# Nanobody variants against a ketosteroid isomerase-like protein

The target was a ketosteroid isomerase-like protein from Caulobacteraceae.

Target sequence: MQHHHLAAVAVLAIAAPASAQTPAAQVSTSEARNVLDAFTAALQQREIRELARLFTPDAAILEGGRYEGPIGQYLDHHLGPELAAFDSFEIKNRKVDIQILGEVAWAREEYDYVIRAKGRQGVVERRGVSTAVLVRRAGAWRIAQLHLSSRAP

Starting nanobody, numbered sequentially along the chain: EVQLVESGGGLVQPGGSLRLSCAASGFSLSYGYSSWVRQAPGKGLEWIGRIYYNADTDYNPSLQSLVTISRDNSKNTLYLQMNSLRAEDTATYYCARGLSSFVGEDIYWGQGTTVTVSS

Folding the sequences together gives this model.
């Protein structure tokens, strides 16, 4: 690594800030953001079929510090039945920070949510956070890894 | 309607073993997670452990050598095996059902079954 000096490089994470992106990067950011928005909408509508198409086939899911396995297992045995047990699921105050480098994007989200579960009186209120890694392949952005967690308000 | 009904409690001598059952209805044990929790007289709730849809288990470290959680999906029944019981294991034992990490806690509870460990 040698010939230069302080010119900067391998630590690309310097953060190319989002302050000024090319039009192509702005479109890619919007496309990647649309996948995250669709995931949020599908959660709130509790529409499990739409969730799978937003992920790569073997996308890794982590939740609350636990590895839940690939997206198919997570949908079939955890998230799907869970969503079916809700009367309503509302996500509020959602904030999304997303960055792109080439065909990879990474995002951090913060939000509040309110759930009404079937057969239970009252609501559950929590603060949620997530991180996601998205990849673009064959012209489409998809979530390749997702970690969700929450805490009491 | 989700229901959880514990059974199998009673009087047992110190050093003995006991298997508690929790019959679930209104949902399937093959998804999400389910837990065992106990409350000794005059004490707070103590989490024993949980079993996930894929049969993985997590245990309270202080109890893990004494208990085993299992289930029978064909009977939709959760089990707690307890061994080497002592007087301090006297408690009401509850099974509970958690829906999701979005909820972050158990939200359906059984009525409990009482275990008394006494000579």

All structures and changes in binding were predicted by a computational model, and none was measured.

## Trial 1. Positions 52 and 102

With glutamate in place of Tyr52 in CDR2 and isoleucine in place of Phe102 in CDR3, the binder came out about level with the start in the prediction. Neither design could be placed reliably on the target, so contacts offered no explanation. The start remained the running best.

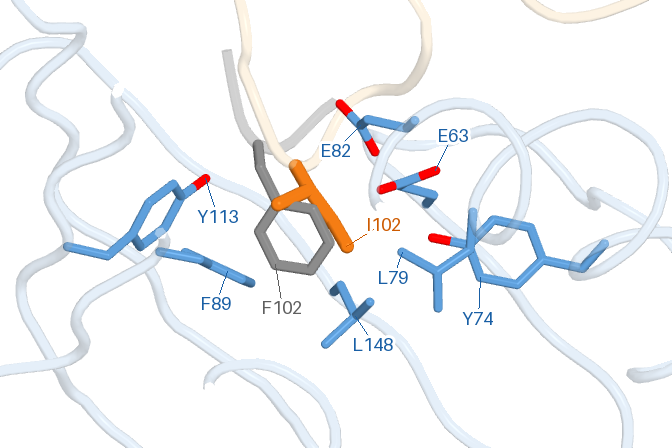
Isoleucine (orange) in place of binder Phe102 (gray), with target residues in blue, including Leu79, Phe89 and Tyr113. The close-ups each come from a single predicted structure, whose polar contacts are dashed; the description keeps to bonds found in a majority of the models.

## Trial 2. Position 104

Asparagine in place of Gly104 in CDR3 made the nanobody more likely to bind, by the model, and gave a new running best. A defined pose emerged, with Asn104 grazing target Arg126 and Ser150. Such light contact suggested an indirect benefit, perhaps from restraining a loop that glycine had left flexible.

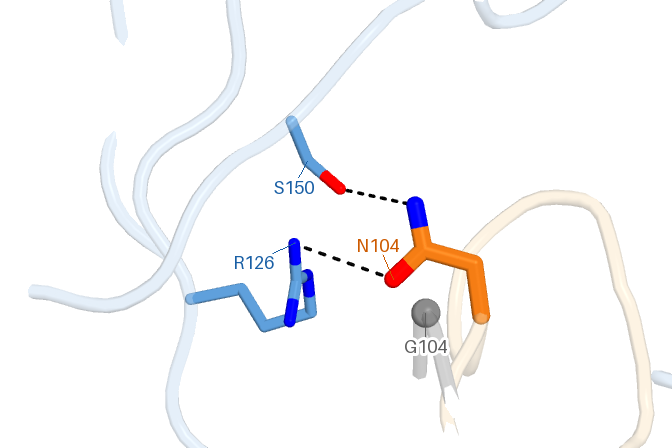
Asparagine in place of binder Gly104, beside target Arg126 and Ser150.

## Trial 3. Position 102

Alanine in place of Phe102 fell behind the running best in the prediction. The phenylalanine had rested against target Leu43, Leu79, Phe89, Tyr113 and Leu148, while its backbone hydrogen-bonded to Glu82 and Tyr113. With alanine the pose became uncertain, probably because a methyl group could not fill this hydrophobic pocket.

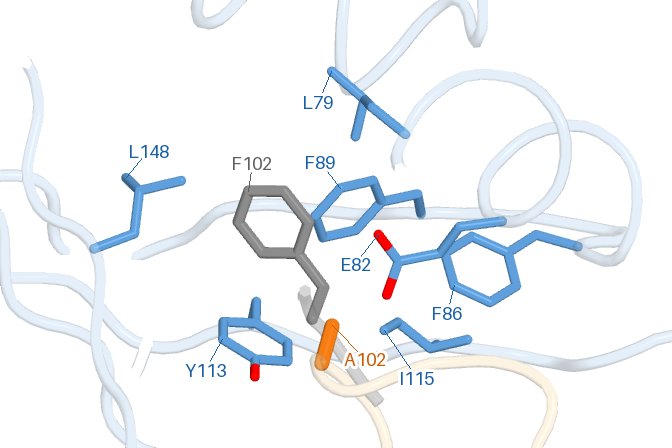
Alanine in place of binder Phe102, with target Leu79, Phe89, Tyr113 and Leu148.

## Trial 4. Positions 30 and 102

A variant with tyrosine in place of Ser30 in CDR1 and leucine in place of Phe102 was less likely to bind, by the model. Ser30 had only brushed target His77, whereas Phe102 had occupied the pocket, and the variant had no dependable placement. Leucine may have been a poor substitute for the flat ring, but the two mutations were not separated.

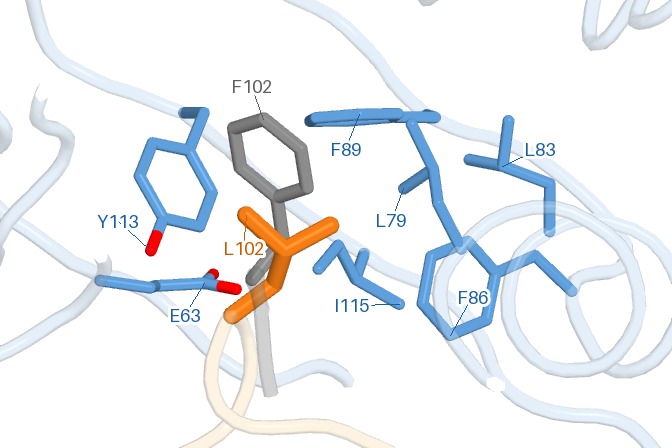
Leucine in place of binder Phe102, with target Leu79, Phe86, Phe89 and Tyr113.

## Trial 5. Position 104

Glutamate in place of Asn104 came out behind in the prediction. The light contacts with target Arg126 and Ser150 gave way to an unresolved pose. A nearby arginine was evidently not enough to favor a longer, acidic side chain here.

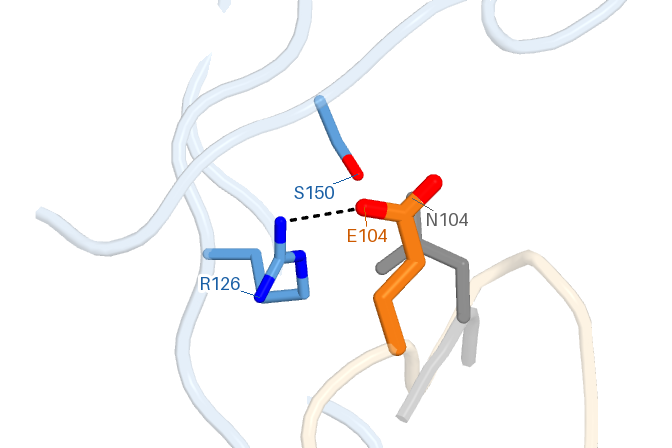
Glutamate in place of binder Asn104, beside target Arg126 and Ser150.

## Trial 6. Position 104

By the model, leucine in place of Asn104 left the nanobody less likely to bind. Again no reliable pose was found. Since asparagine had outranked glycine, glutamate and leucine, a compact, neutral, polar side chain appeared to suit the spot beside target Arg126 and Ser150, and Asn104 stayed.

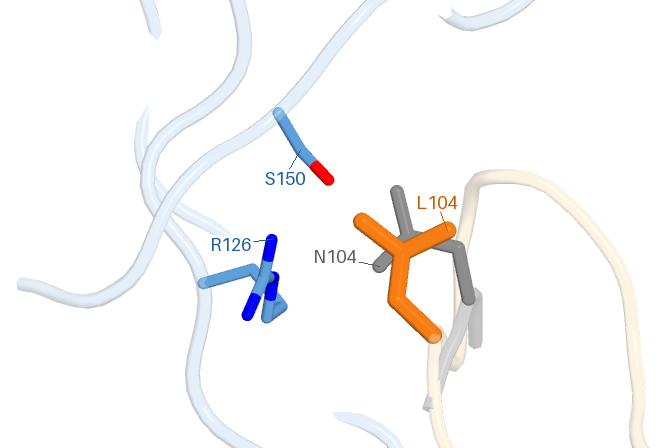
Leucine in place of binder Asn104, beside target Arg126 and Ser150.

## Trial 7. Position 52

Isoleucine in place of Tyr52 put the design behind in the prediction. The tyrosine had lain against target Arg66, and without it the model could not settle on a pose. An aromatic face can pair favorably with arginine's flat, charged group, which a branched aliphatic chain presumably could not do as well.

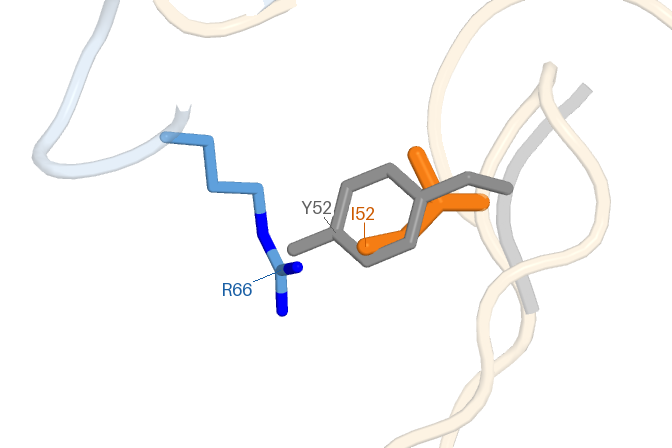
Isoleucine in place of binder Tyr52, beside target Arg66.

## Trial 8. Positions 54 and 101

Aspartate in place of Asn54 in CDR2, together with glycine in place of Ser101 in CDR3, came out ahead in the prediction, and both were carried forward. Asn54 had made no consistent contact, whereas Asp54 formed a salt bridge with target Arg66.

Ser101 had hydrogen-bonded to target Tyr74 and, through its backbone, to Glu63 and Glu82. Gly101 only skimmed that region, and binder Glu105 lost its salt bridge with target Arg126. The new charge pair may have outweighed these losses, or glycine may have eased the loop's fit; neither mutation was tested alone.

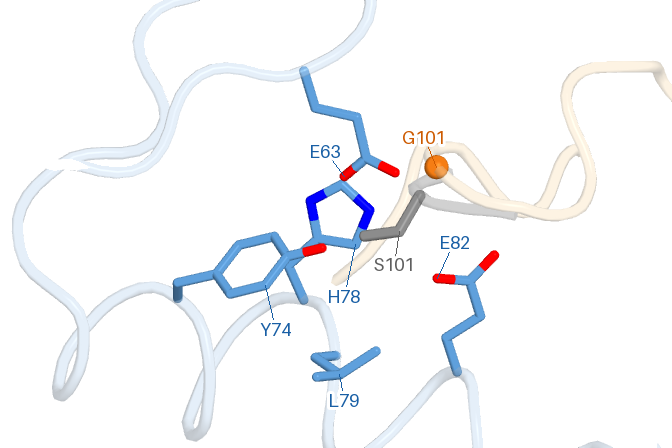
Glycine in place of binder Ser101, with target Glu63, Tyr74, His78 and Glu82.

## Trial 9. Position 31

With asparagine in place of Tyr31 in CDR1, the design was more likely to bind, by the model, and became the running best. Asn31 kept the packing against target His77 and Pro81 and added a hydrogen bond to His77. Binder Tyr53 also gained contact with target Gln73. A short polar group seemed to match this helix surface better than a bulky ring.

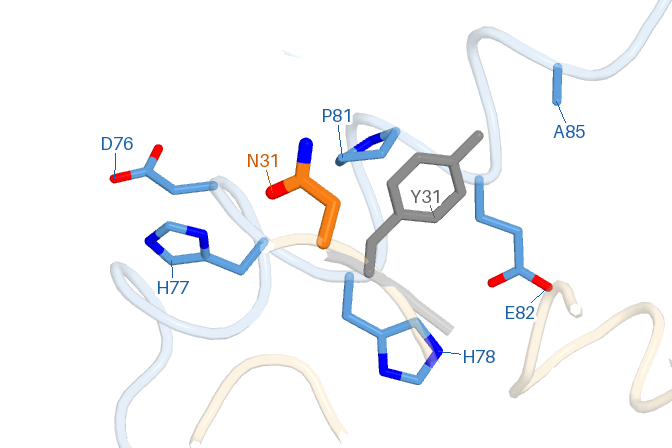
Asparagine in place of binder Tyr31, with target Asp76, His77 and Pro81.

## Trial 10. Position 52

Glutamate in place of Tyr52, this time alone, finished behind the running best in the prediction. Glu52 still lay against target Arg66 but formed no salt bridge. Neighboring Tyr53 lost its hydrogen bonds and packing with target Glu68, although it gained a hydrogen bond to Gln73 and binder Leu99 met target Glu82. As with isoleucine, loss of the ring was a plausible cause, possibly compounded by repulsion from Glu68.

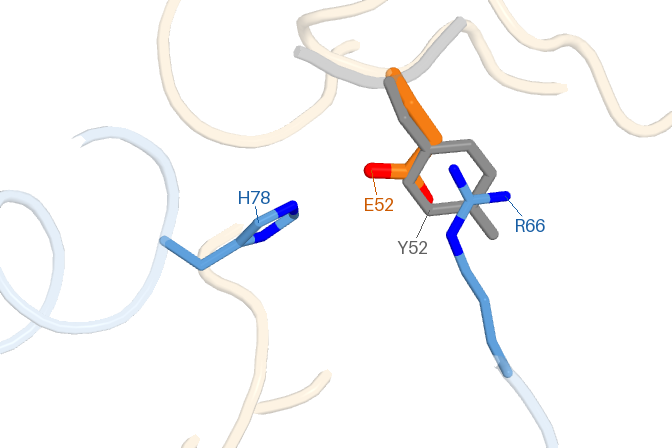
Glutamate in place of binder Tyr52, with target Arg66 and His78.

## Trial 11. Position 101

The model rated the binder less likely to bind with alanine in place of Gly101. Where glycine had made only glancing contacts, alanine pressed against target Glu63 and formed backbone hydrogen bonds to Glu63 and Ser150. Binder Tyr53 and Leu99 gained the same contacts as in trial 10, but Tyr53 lost its packing and side-chain hydrogen bond with target Glu68. The methyl group may have nudged the binder enough to disturb CDR2, and Gly101 was retained.

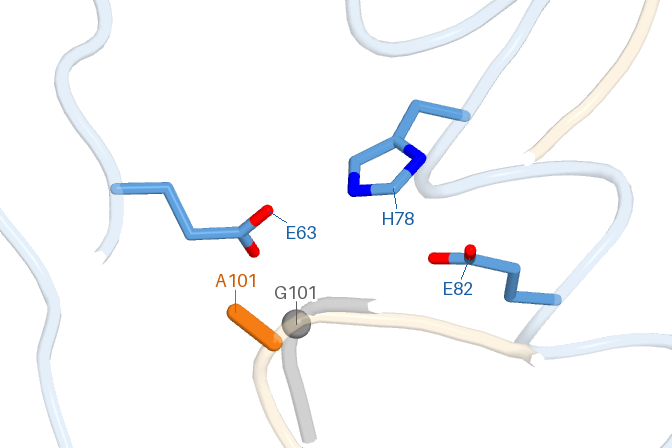
Alanine in place of binder Gly101, with target Glu63, His78 and Glu82.

## Trial 12. Position 102

Glycine in place of Phe102 came out far behind in the prediction. The pocket contacts and backbone hydrogen bonds to target Glu82 and Tyr113 disappeared, and in a shifted pose Gly102 made a backbone hydrogen bond to Glu63 instead. Binder Val103 lost its hold on target Glu82 and Phe86, and Tyr53 its packing with target Glu68. New contacts from binder Leu99, Ser100 and Ile107 did not compensate, suggesting that the ring anchored the interface.

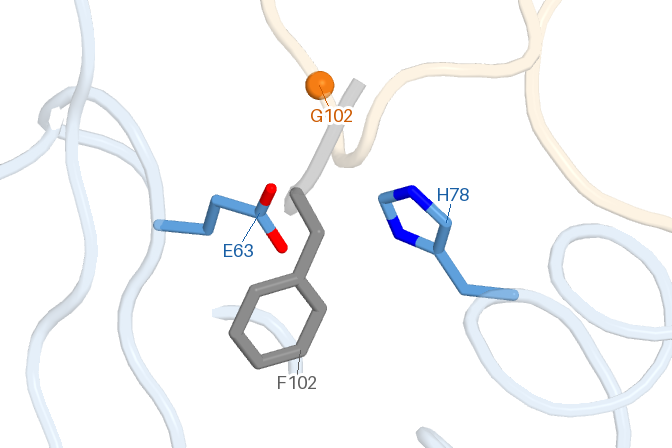
Glycine in place of binder Phe102, with the old binder laid onto the new pose near target Glu63 and His78.

## Trial 13. Position 53

Histidine in place of Tyr53 in CDR2 made binding less likely, by the model. Tyrosine had hydrogen-bonded to the backbone and side chain of target Glu68 and nestled among Glu68, Gln73, His77 and His78. Histidine kept only the side-chain bond, while binder Leu99 gained contact with target Glu82. The smaller ring probably could not span this patch.

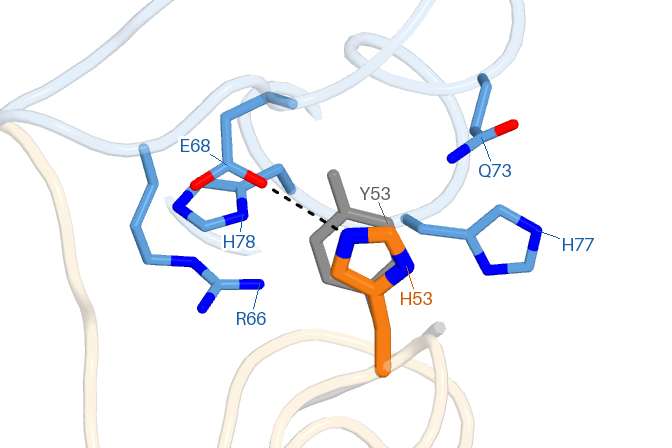
Histidine in place of binder Tyr53, with target Glu68, Gln73, His77 and His78.

## Trial 14. Position 108

Phenylalanine in place of Tyr108 in CDR3 left the prediction essentially unchanged, and the running best kept tyrosine. The hydrogen bond to the backbone of target Lys118 was lost, but the ring still lay against Gly119. The hydroxyl therefore seemed to contribute little.

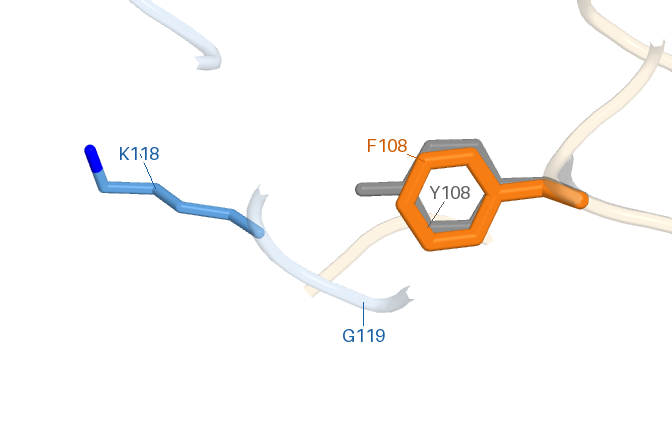
Phenylalanine in place of binder Tyr108, beside target Lys118 and Gly119.

## Trial 15. Position 100

Glycine in place of Ser100 in CDR3 moved the design ahead in the prediction and was kept. Serine's hydrogen bond to target His78 gave way to faint contact with His78 and Glu82, while binder Gly101 gained a backbone hydrogen bond to Glu82. The added flexibility may have let the backbone fit more closely against the target helix.

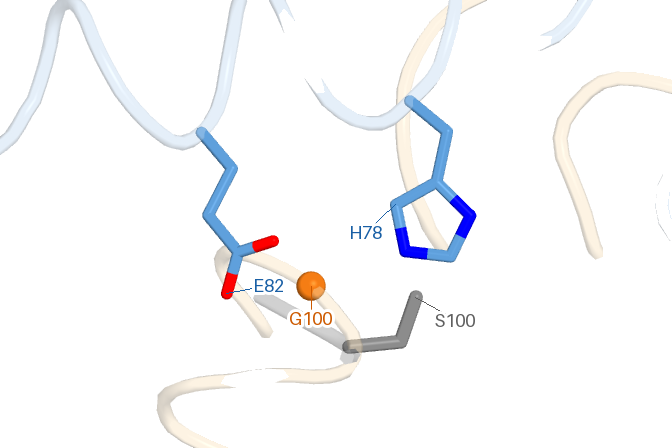
Glycine in place of binder Ser100, with target His78 and Glu82.

## Trial 16. Positions 31 and 103

Aspartate in place of Asn31 and isoleucine in place of Val103 in CDR3 together made the nanobody more likely to bind, by the model, and both were kept. Asp31 preserved the contacts with target His77 and Pro81. Ile103 lacked valine's backbone hydrogen bond to target Glu82, but still met Phe86 and Ile115 and also reached Val124. Binder Phe102 gained contact with Phe86 too. Fuller hydrophobic packing was a plausible explanation, although neither mutation could be credited alone.

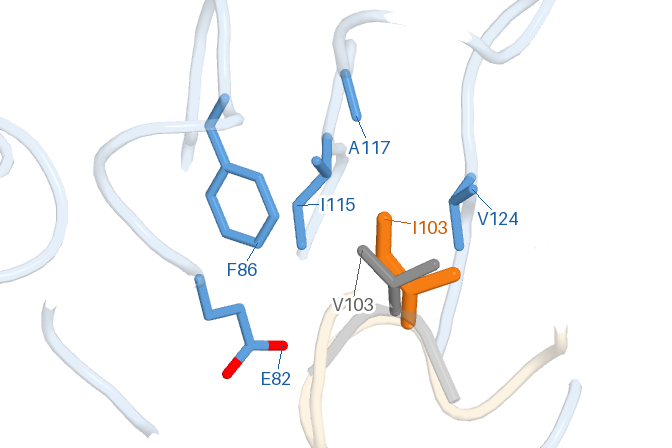
Isoleucine in place of binder Val103, with target Phe86, Ile115 and Val124.

## The final design and what the target favored

The design from trial 16 was the best overall and came out far ahead of the start in the prediction, with a confidently modelled interface. It differed from the start by Asp31, Asp54, Gly100, Gly101, Ile103 and Asn104.

Final sequence: EVQLVESGGGLVQPGGSLRLSCAASGFSLSDGYSSWVRQAPGKGLEWIGRIYYDADTDYNPSLQSLVTISRDNSKNTLYLQMNSLRAEDTATYYCARGLGGFINEDIYWGQGTTVTVSS

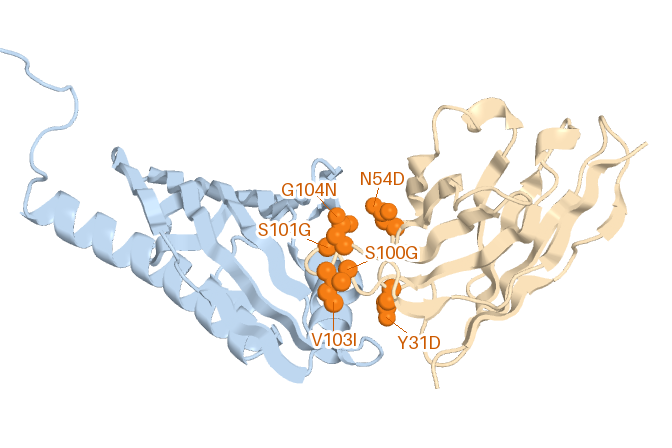
The final complex, with the target in pale blue, the binder in pale orange and side chains that differ from the start as orange spheres.

Above all, the predictions favored phenylalanine at binder position 102, in the target pocket lined by Leu43, Leu79, Phe86, Phe89, Tyr113 and Leu148. The best design flanked it with glycines at 100 and 101, a branched hydrophobic residue at 103 and asparagine at 104.

In CDR2, the favored arrangement set Tyr52, Asp54 and Asp56 around target Arg66, with Tyr53 bridging target Glu68 and the nearby helix. A short hydrogen-bonding side chain at binder position 31 suited target His77, and either tyrosine or phenylalanine served at 108.

The predictions argued against shrinking binder residues 53 or 102, removing the ring at 52, adding a methyl group at 101, or placing glutamate or leucine at 104. Extra local hydrogen bonds were no guarantee of better predicted binding when contacts elsewhere were lost.